User: The target is a phage head-tail adapter protein from Alphaproteobacteria: MKVVATLVRPVAAQTPYGGQVVSYEPVGSLWLALGARRRRERTDAGVTLAVETLSATVRADPRLEEGLVVRFGGADWGVVGIEADPKAAGRVRLDLERGR

The starting antibody Fv, numbered sequentially along each chain, is: VH: QVQLVQSGAEVKKPGSSVKVSCKASGYIFTNYQIEWVRQAPGQGLEWMGIIIPSLRITDYNQRFKGRVTITADESTSTAYMELSSLRSEDTAVYYCARSPSYGGQPMPLWGQGTLVTVSS VL: DIVMTQTPLSLSVTPGQPASISCRSSQSLDDPDFPGNLHWYLQKPGQSPQLLIYEVSNRFSGVPDRFSGSGSGTDFTLKISRVEAEDVGVYYCMQTVHSPRTFGQGTKLEIK

The two are predicted to dock like this:
């Protein structure tokens, strides 16, 4: 399944009353070929959290970096990994994570 | 003006290594990919690998079993291909070529080729 | 690896006559997410390869309209409607659907 996603950069911003909030700067658009979607449980410091993971394939794009967010279908997915696609030169696999 | 210029011909002994350079000019180096293709005398074209400089990602033809290393220096807009443990069958013209990150990723721009001769 | 098989391997053509080169892949080159995975190159004598046709059927900039490409799946064709002396060289198809990228063995075109 192929979708158009918005690539955005999370940016910490100061609120008027001294706190912080995360905002998102647009980077651009890209086509994602969606792969496997999994639910995982992760235990961190004795707390078990649900994490959704999604694999996606794209053509290599110079704008990509870990820590960016891809937005599609009303959801935001953090880019936690970028690896060569072992099946196709010039493509990369994005490891996407959603949770918390 | 947009061009890839490769280093000069080399004569090498079996068991040594060769490093061919490919200097890009006239475009933003990190916006494209560099691929390496070789051609033995009288033979066809053989793909060796690719580097995606913006992501520092490489992919290699497994035929070379780790003998090939492709690198890039963004500050000089230069890609390199190093082939180690040279054998006589590695005698070939080595090309670098540029491919876009979009579409079917053809190679529209090629270097002039570098002849590497491996002889005892 | 995807094996790309070209036929014929050699072609001798009278100027002004048509030529046709077949390229057949060992696996389908169709990909629903990443289309356009077959390209054609010409290597003129003593030169680097040059792109002729990309993504099956698109002529690269400066390529005359007597060149055309077609096909899908495993079966692709390059046609030259009227061969000219400048068309002499070796023609290669190449697939970009799977790693490693692979070329056909080449078709040498000569003027009769």

Model: Every structure and binding effect discussed here is inferred by computation rather than measured.

User: With the starting design as the template, could you estimate whether asparagine in place of heavy-chain Ile52 strengthens, weakens or preserves binding?

Model: Weakens, by this estimate. The substitution makes a hydrophobic CDR-H2 position polar, but neither version has a reliable pose, so contacts cannot explain the loss. The template stays.

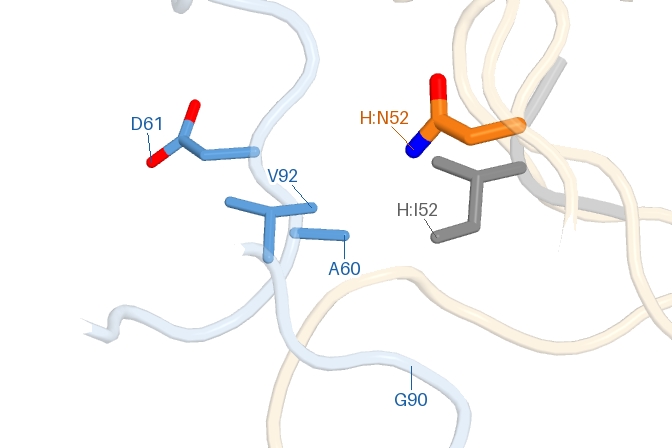
Asparagine (orange) in place of heavy-chain Ile52 (gray), with target Ala60, Asp61, Gly90 and Val92 in blue. Here and below, any dashes link polar atoms that lie close in one sampled model; the text counts only contacts that most of the models share.

User: What's leucine in place of that same Ile52 likely to do to binding?

Model: Likely diminish it, so isoleucine stays. Leucine has the same size but branches differently, which suggests that shape matters here, although the docking remains too uncertain to show how.

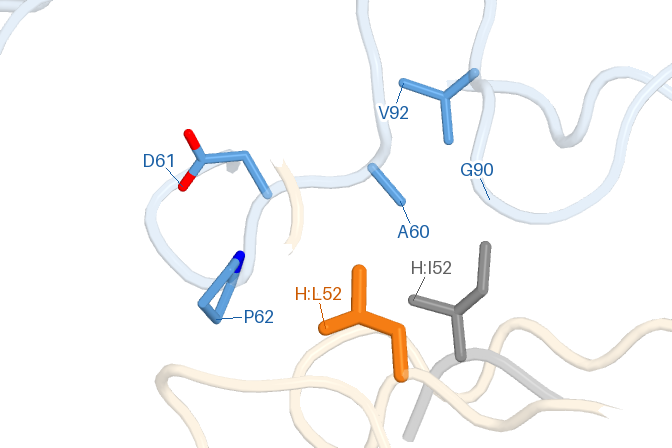
Leucine in place of heavy-chain Ile52, with target Ala60, Asp61, Pro62, Gly90 and Val92.

User: I need a binder at least as good as the template. Does threonine in place of light-chain Ser99 clear that bar?

Model: No, it is predicted to fall short. Threonine keeps the hydroxyl at this CDR-L3 position and adds a methyl group. Space may be tight, but there is no dependable pose to check.

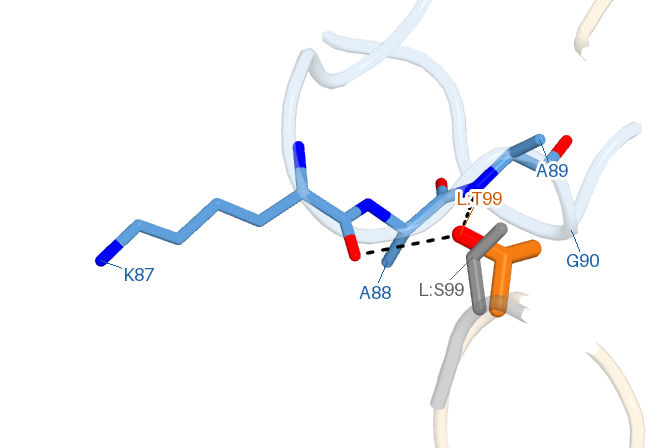
Threonine in place of light-chain Ser99, with the old binder overlaid on the new pose beside target Lys87, Ala88, Ala89 and Gly90.

User: Does valine in place of heavy-chain Asp59, together with tryptophan in place of light-chain Asp33, reduce affinity?

Model: Yes, it reduces the predicted affinity, and neither is kept. CDR-H2 and CDR-L1 each trade a negative charge for a hydrophobic group. With the substitutions paired and the pose unresolved, neither can be singled out.

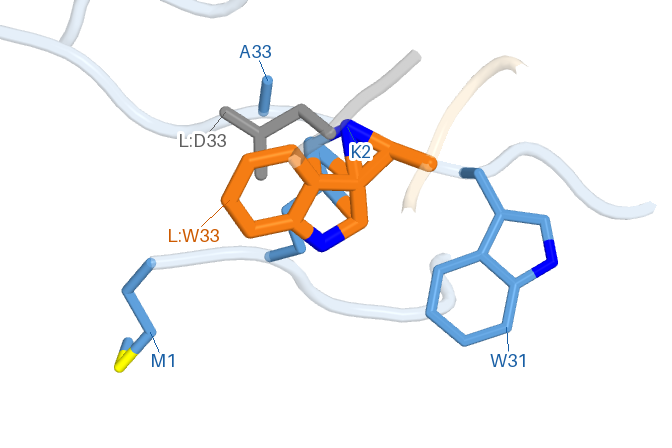
Tryptophan in place of light-chain Asp33, with target Met1, Lys2, Trp31 and Ala33.

User: What's your best estimate for tryptophan in place of heavy-chain Tyr102: does it strengthen, weaken or preserve binding?

Model: Roughly preserves it, by this estimate. One aromatic side chain may stand in for another in CDR-H3, though no trustworthy contacts support that reading. The template keeps tyrosine.

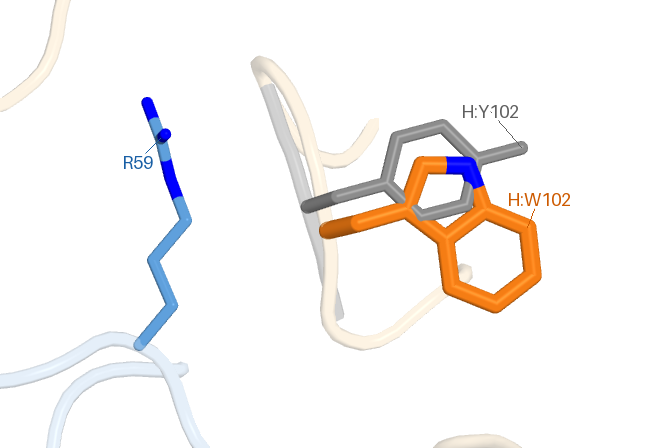
Tryptophan in place of heavy-chain Tyr102, with target Arg59.

User: What's tryptophan in place of light-chain His98 likely to do?

Model: Likely diminish binding, according to the prediction, so histidine remains. This CDR-L3 side chain becomes larger and more hydrophobic, but the binder's placement is too uncertain to give a structural reason.

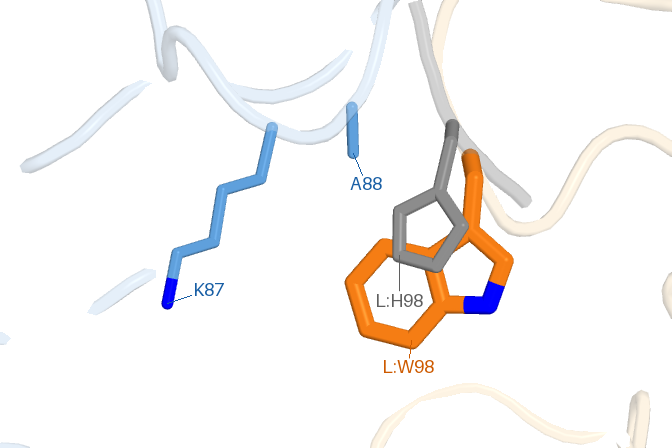
Tryptophan in place of light-chain His98, with target Lys87 and Ala88.

User: Is the candidate with phenylalanine in place of heavy-chain Ile57 at least as good as the template?

Model: No, its computed binding falls short, and it is set aside. A flat ring may fit this CDR-H2 position less well than a branched side chain, though neither version docks clearly enough to tell.

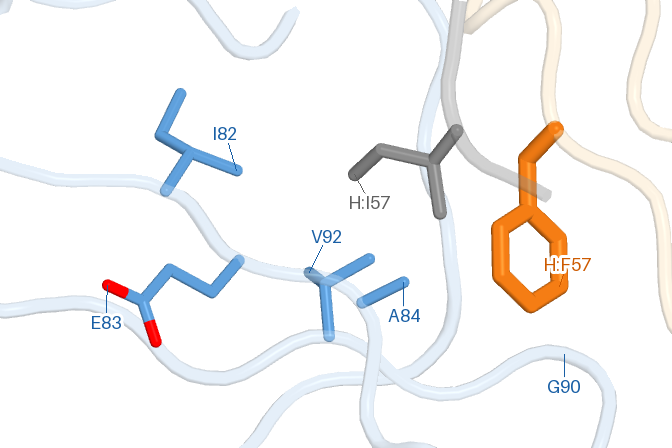
Phenylalanine in place of heavy-chain Ile57, with target Ile82, Glu83, Ala84, Gly90 and Val92.

User: Does aspartate in place of light-chain Val97 reduce affinity?

Model: No, it raises the predicted affinity greatly. The valine version has no well-defined pose, whereas this candidate docks with its CDR-L3 aspartate forming salt bridges to target Lys87 and Arg91. A carboxylate can pair with these positive side chains as valine cannot, which plausibly anchors the binder. This candidate becomes the template.

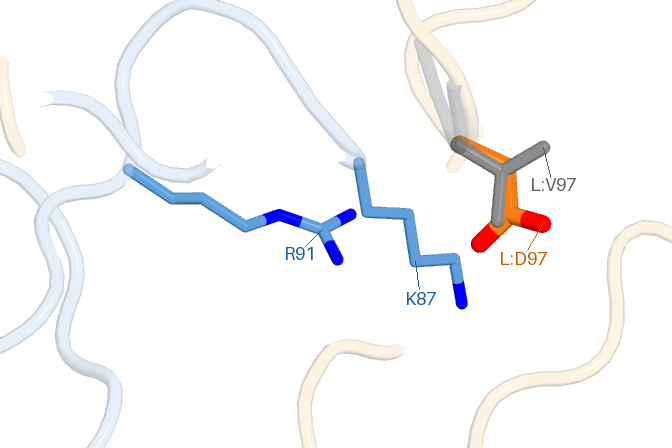
Aspartate in place of light-chain Val97, with target Lys87 and Arg91.

User: Would you estimate that threonine in place of heavy-chain Gly103, plus glycine in place of heavy-chain Pro108, strengthens, weakens or preserves binding?

Model: Strengthens, by this estimate, and both CDR-H3 substitutions join the template. Gly103 makes a backbone hydrogen bond to target Arg59, which threonine only grazes. Position 108 has no lasting target contact either way.

Nearby, heavy-chain Tyr102 gains a backbone-to-backbone hydrogen bond with target Ala60 and rests against Asp61 and Pro62. Heavy-chain Gln105 loses its packing against target Arg59 and Gly90, and its hydrogen bond to the Gly90 backbone. Glycine and proline strongly influence backbone shape, so the loop may settle into a better arrangement, but neither substitution can take the credit alone.

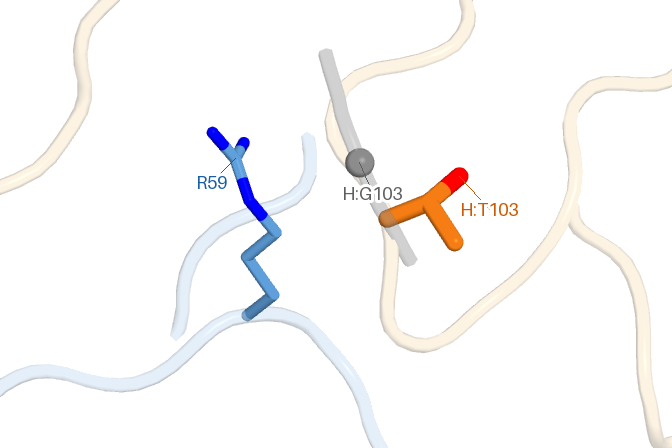
Threonine in place of heavy-chain Gly103, with target Arg59.

User: What's the likely effect of tryptophan in place of light-chain Thr96?

Model: A sharp drop in predicted binding, so threonine stays. In CDR-L3 it only brushes target Ala88 and Arg91, and tryptophan brushes Arg91 alone. Heavy-chain Leu55 gains contact with target Ala60, but light-chain Asp97 loses its salt bridge to target Lys87. The bulky ring probably disturbs its neighbor's charge pairing.

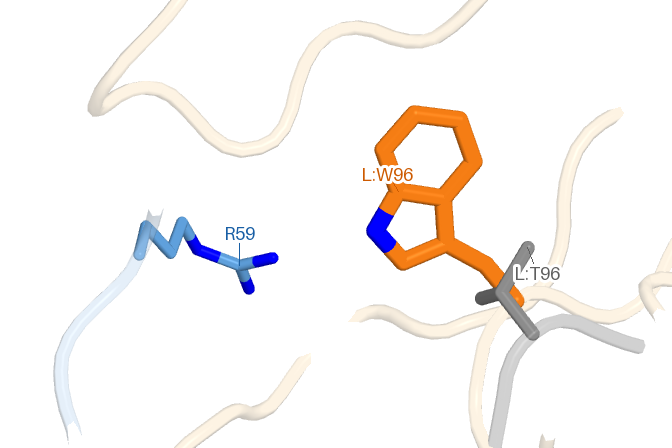
Tryptophan in place of light-chain Thr96, with target Arg59.

User: Does a candidate with phenylalanine in place of heavy-chain Gln33 and leucine in place of light-chain Asp97 meet the template's standard?

Model: No, it is predicted to fall far short, and both are dropped. In CDR-H1, phenylalanine presses against target Ala60, where glutamine only skims Ala60 and Gly90. Light-chain Pro35 also gains a backbone hydrogen bond to target Arg59. Leucine, however, gives up the salt bridge to target Lys87 and makes only glancing contact with Lys87, Ala88 and Arg91.

Light-chain Asp31 loses its own bridge to Lys87, heavy-chain Asp59 leaves target Ala89, and heavy-chain Tyr102 loses its backbone bond to target Ala60. The missing charge is a plausible cause, given how valine fares at position 97, but phenylalanine may contribute.

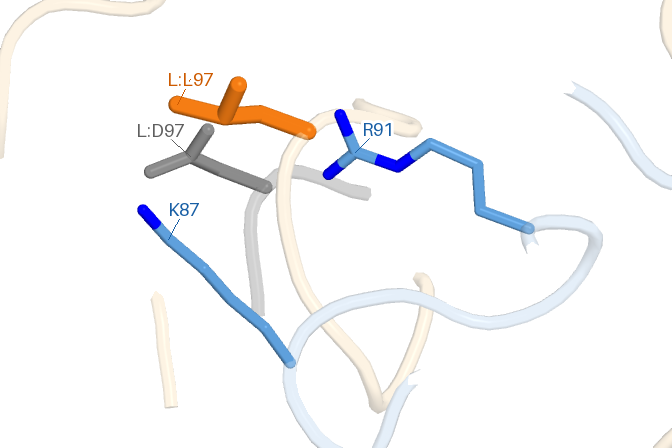
Leucine in place of light-chain Asp97, with target Lys87 and Arg91.

User: Do glutamate in place of heavy-chain Leu55 and arginine in place of heavy-chain Asp59 reduce affinity?

Model: Yes, together they reduce the modelled affinity, and the template stands. In CDR-H2, position 55 trades packing against target Leu64 for a hydrogen bond to the Asp61 backbone. Position 59 trades contact with target Ala89 for hydrogen bonds to the Asp85 and Pro86 backbones, while heavy-chain Ile52 gains contact with target Gly90. The new bonds may not repay the lost packing and the cost of stripping water from charged groups, though the two substitutions' effects cannot be separated.

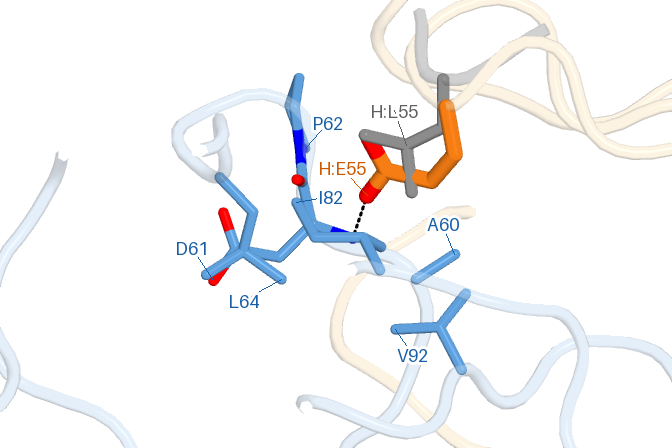
Glutamate in place of heavy-chain Leu55, with target Ala60, Asp61, Pro62, Leu64, Ile82 and Val92.

User: By your estimate, does glycine in place of light-chain Asp33 strengthen, weaken or preserve binding?

Model: Weakens, by this estimate, so aspartate is retained. This CDR-L1 residue makes a backbone hydrogen bond to target Lys2 and lies against target Ala33, whereas glycine scarcely reaches either. Heavy-chain Tyr102 also loses contact with target Pro62. Heavy-chain Leu55 gains contact with target Ala60 and light-chain Asp97 bridges to target Arg91, but these apparently do not compensate. Removing the side chain may loosen the loop.

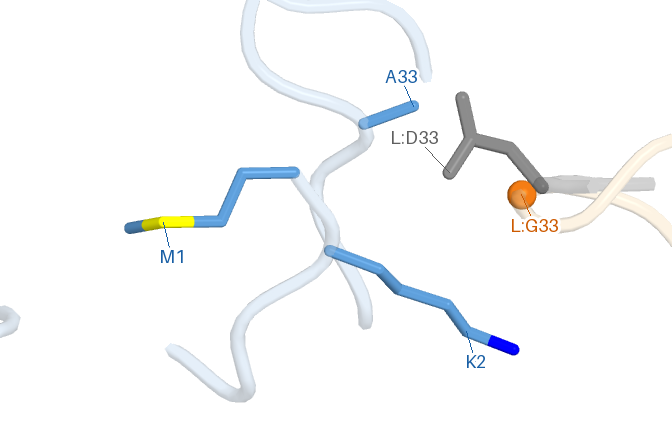
Glycine in place of light-chain Asp33, with target Met1, Lys2 and Ala33.

User: What's tryptophan in place of light-chain Ser99 likely to do to binding?

Model: It is expected to diminish it greatly, so serine stays. The backbone-to-backbone hydrogen bond with target Lys87 survives, but the packing against Ala88 goes. Heavy-chain Ile57 and Asp59 also lose their contacts with target Glu83 and Ala89, respectively. Since threonine also fares worse in the starting design, this position seems to need a small side chain.

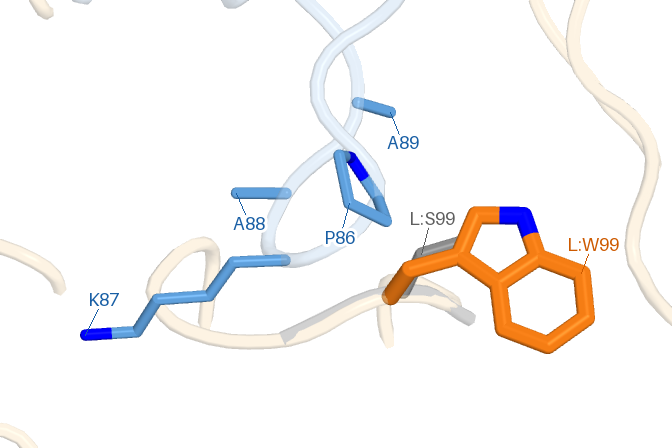
Tryptophan in place of light-chain Ser99, with target Pro86, Lys87, Ala88 and Ala89.

User: Does isoleucine in place of heavy-chain Pro53 clear the bar set by the template?

Model: Yes, it is predicted to surpass it, and the substitution is carried forward. Neither residue at this CDR-H2 position consistently touches the target. Elsewhere, heavy-chain Gln33, Ile52 and Leu55 gain packing against target Ala60, Gly90 and Ile82, respectively. Releasing proline's backbone constraint may let these neighbors sit closer.

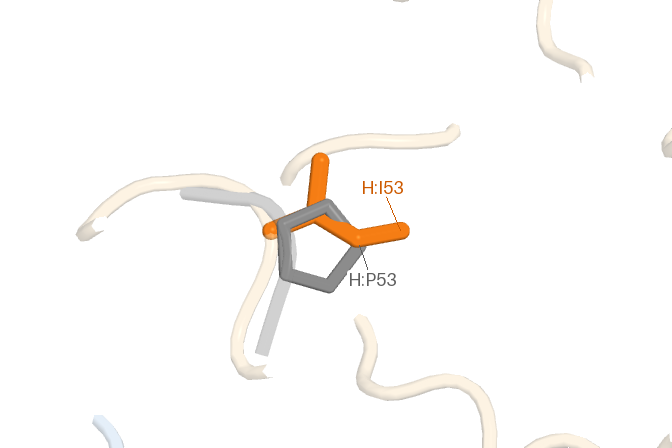
Isoleucine in place of heavy-chain Pro53, with no target residue near enough to draw.

User: Which candidate is best overall, and what does this target want from a binder?

Model: The best combines light-chain Asp97 with heavy-chain Ile53, Thr103 and Gly108. Its interface is confidently modelled, and its predicted binding is far better than the starting design's: VH: QVQLVQSGAEVKKPGSSVKVSCKASGYIFTNYQIEWVRQAPGQGLEWMGIIIISLRITDYNQRFKGRVTITADESTSTAYMELSSLRSEDTAVYYCARSPSYTGQPMGLWGQGTLVTVSS VL: DIVMTQTPLSLSVTPGQPASISCRSSQSLDDPDFPGNLHWYLQKPGQSPQLLIYEVSNRFSGVPDRFSGSGSGTDFTLKISRVEAEDVGVYYCMQTDHSPRTFGQGTKLEIK

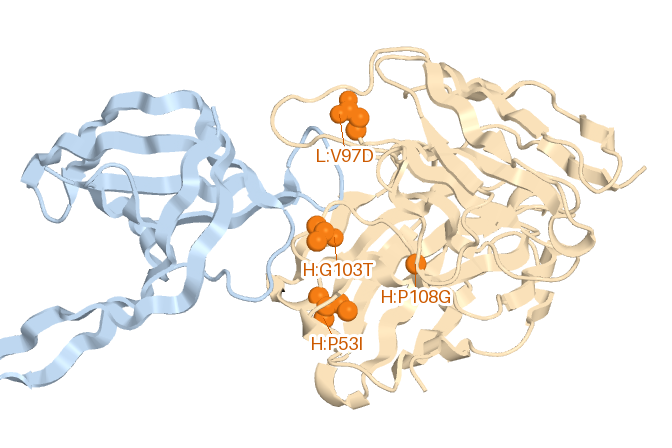
The whole final complex, with the target pale blue, the binder pale orange and side chains that differ from the start as orange spheres.

Above all, the predictions favor negative charge facing target Lys87 and Arg91. Light-chain Asp97 pairs with Lys87, and light-chain Asp31 with both. Aromatic light-chain Phe34 covers target Ala33, Thr57, Val58, Arg59 and Arg91, while light-chain Asp33 holds target Lys2 and Ala33. Small light-chain Ser99 fits against target Lys87 and Ala88.

On the heavy chain, they favor aliphatic side chains in CDR-H2: Ile52 against target Ala60 and Gly90, Leu55 against target Leu64 and Ile82, and Ile57 along target Ile82 to Ala84. Heavy-chain Tyr102 adds a backbone bond and packing along target Ala60 to Pro62. Loop residues with little direct contact also matter, probably by positioning their neighbors.

The predictions disfavor hydrophobic residues at light-chain position 97, tryptophan at light-chain positions 96, 98 and 99, and glycine at light-chain position 33. More tentatively, they also disfavor trading CDR-H2 packing for charged hydrogen bonds.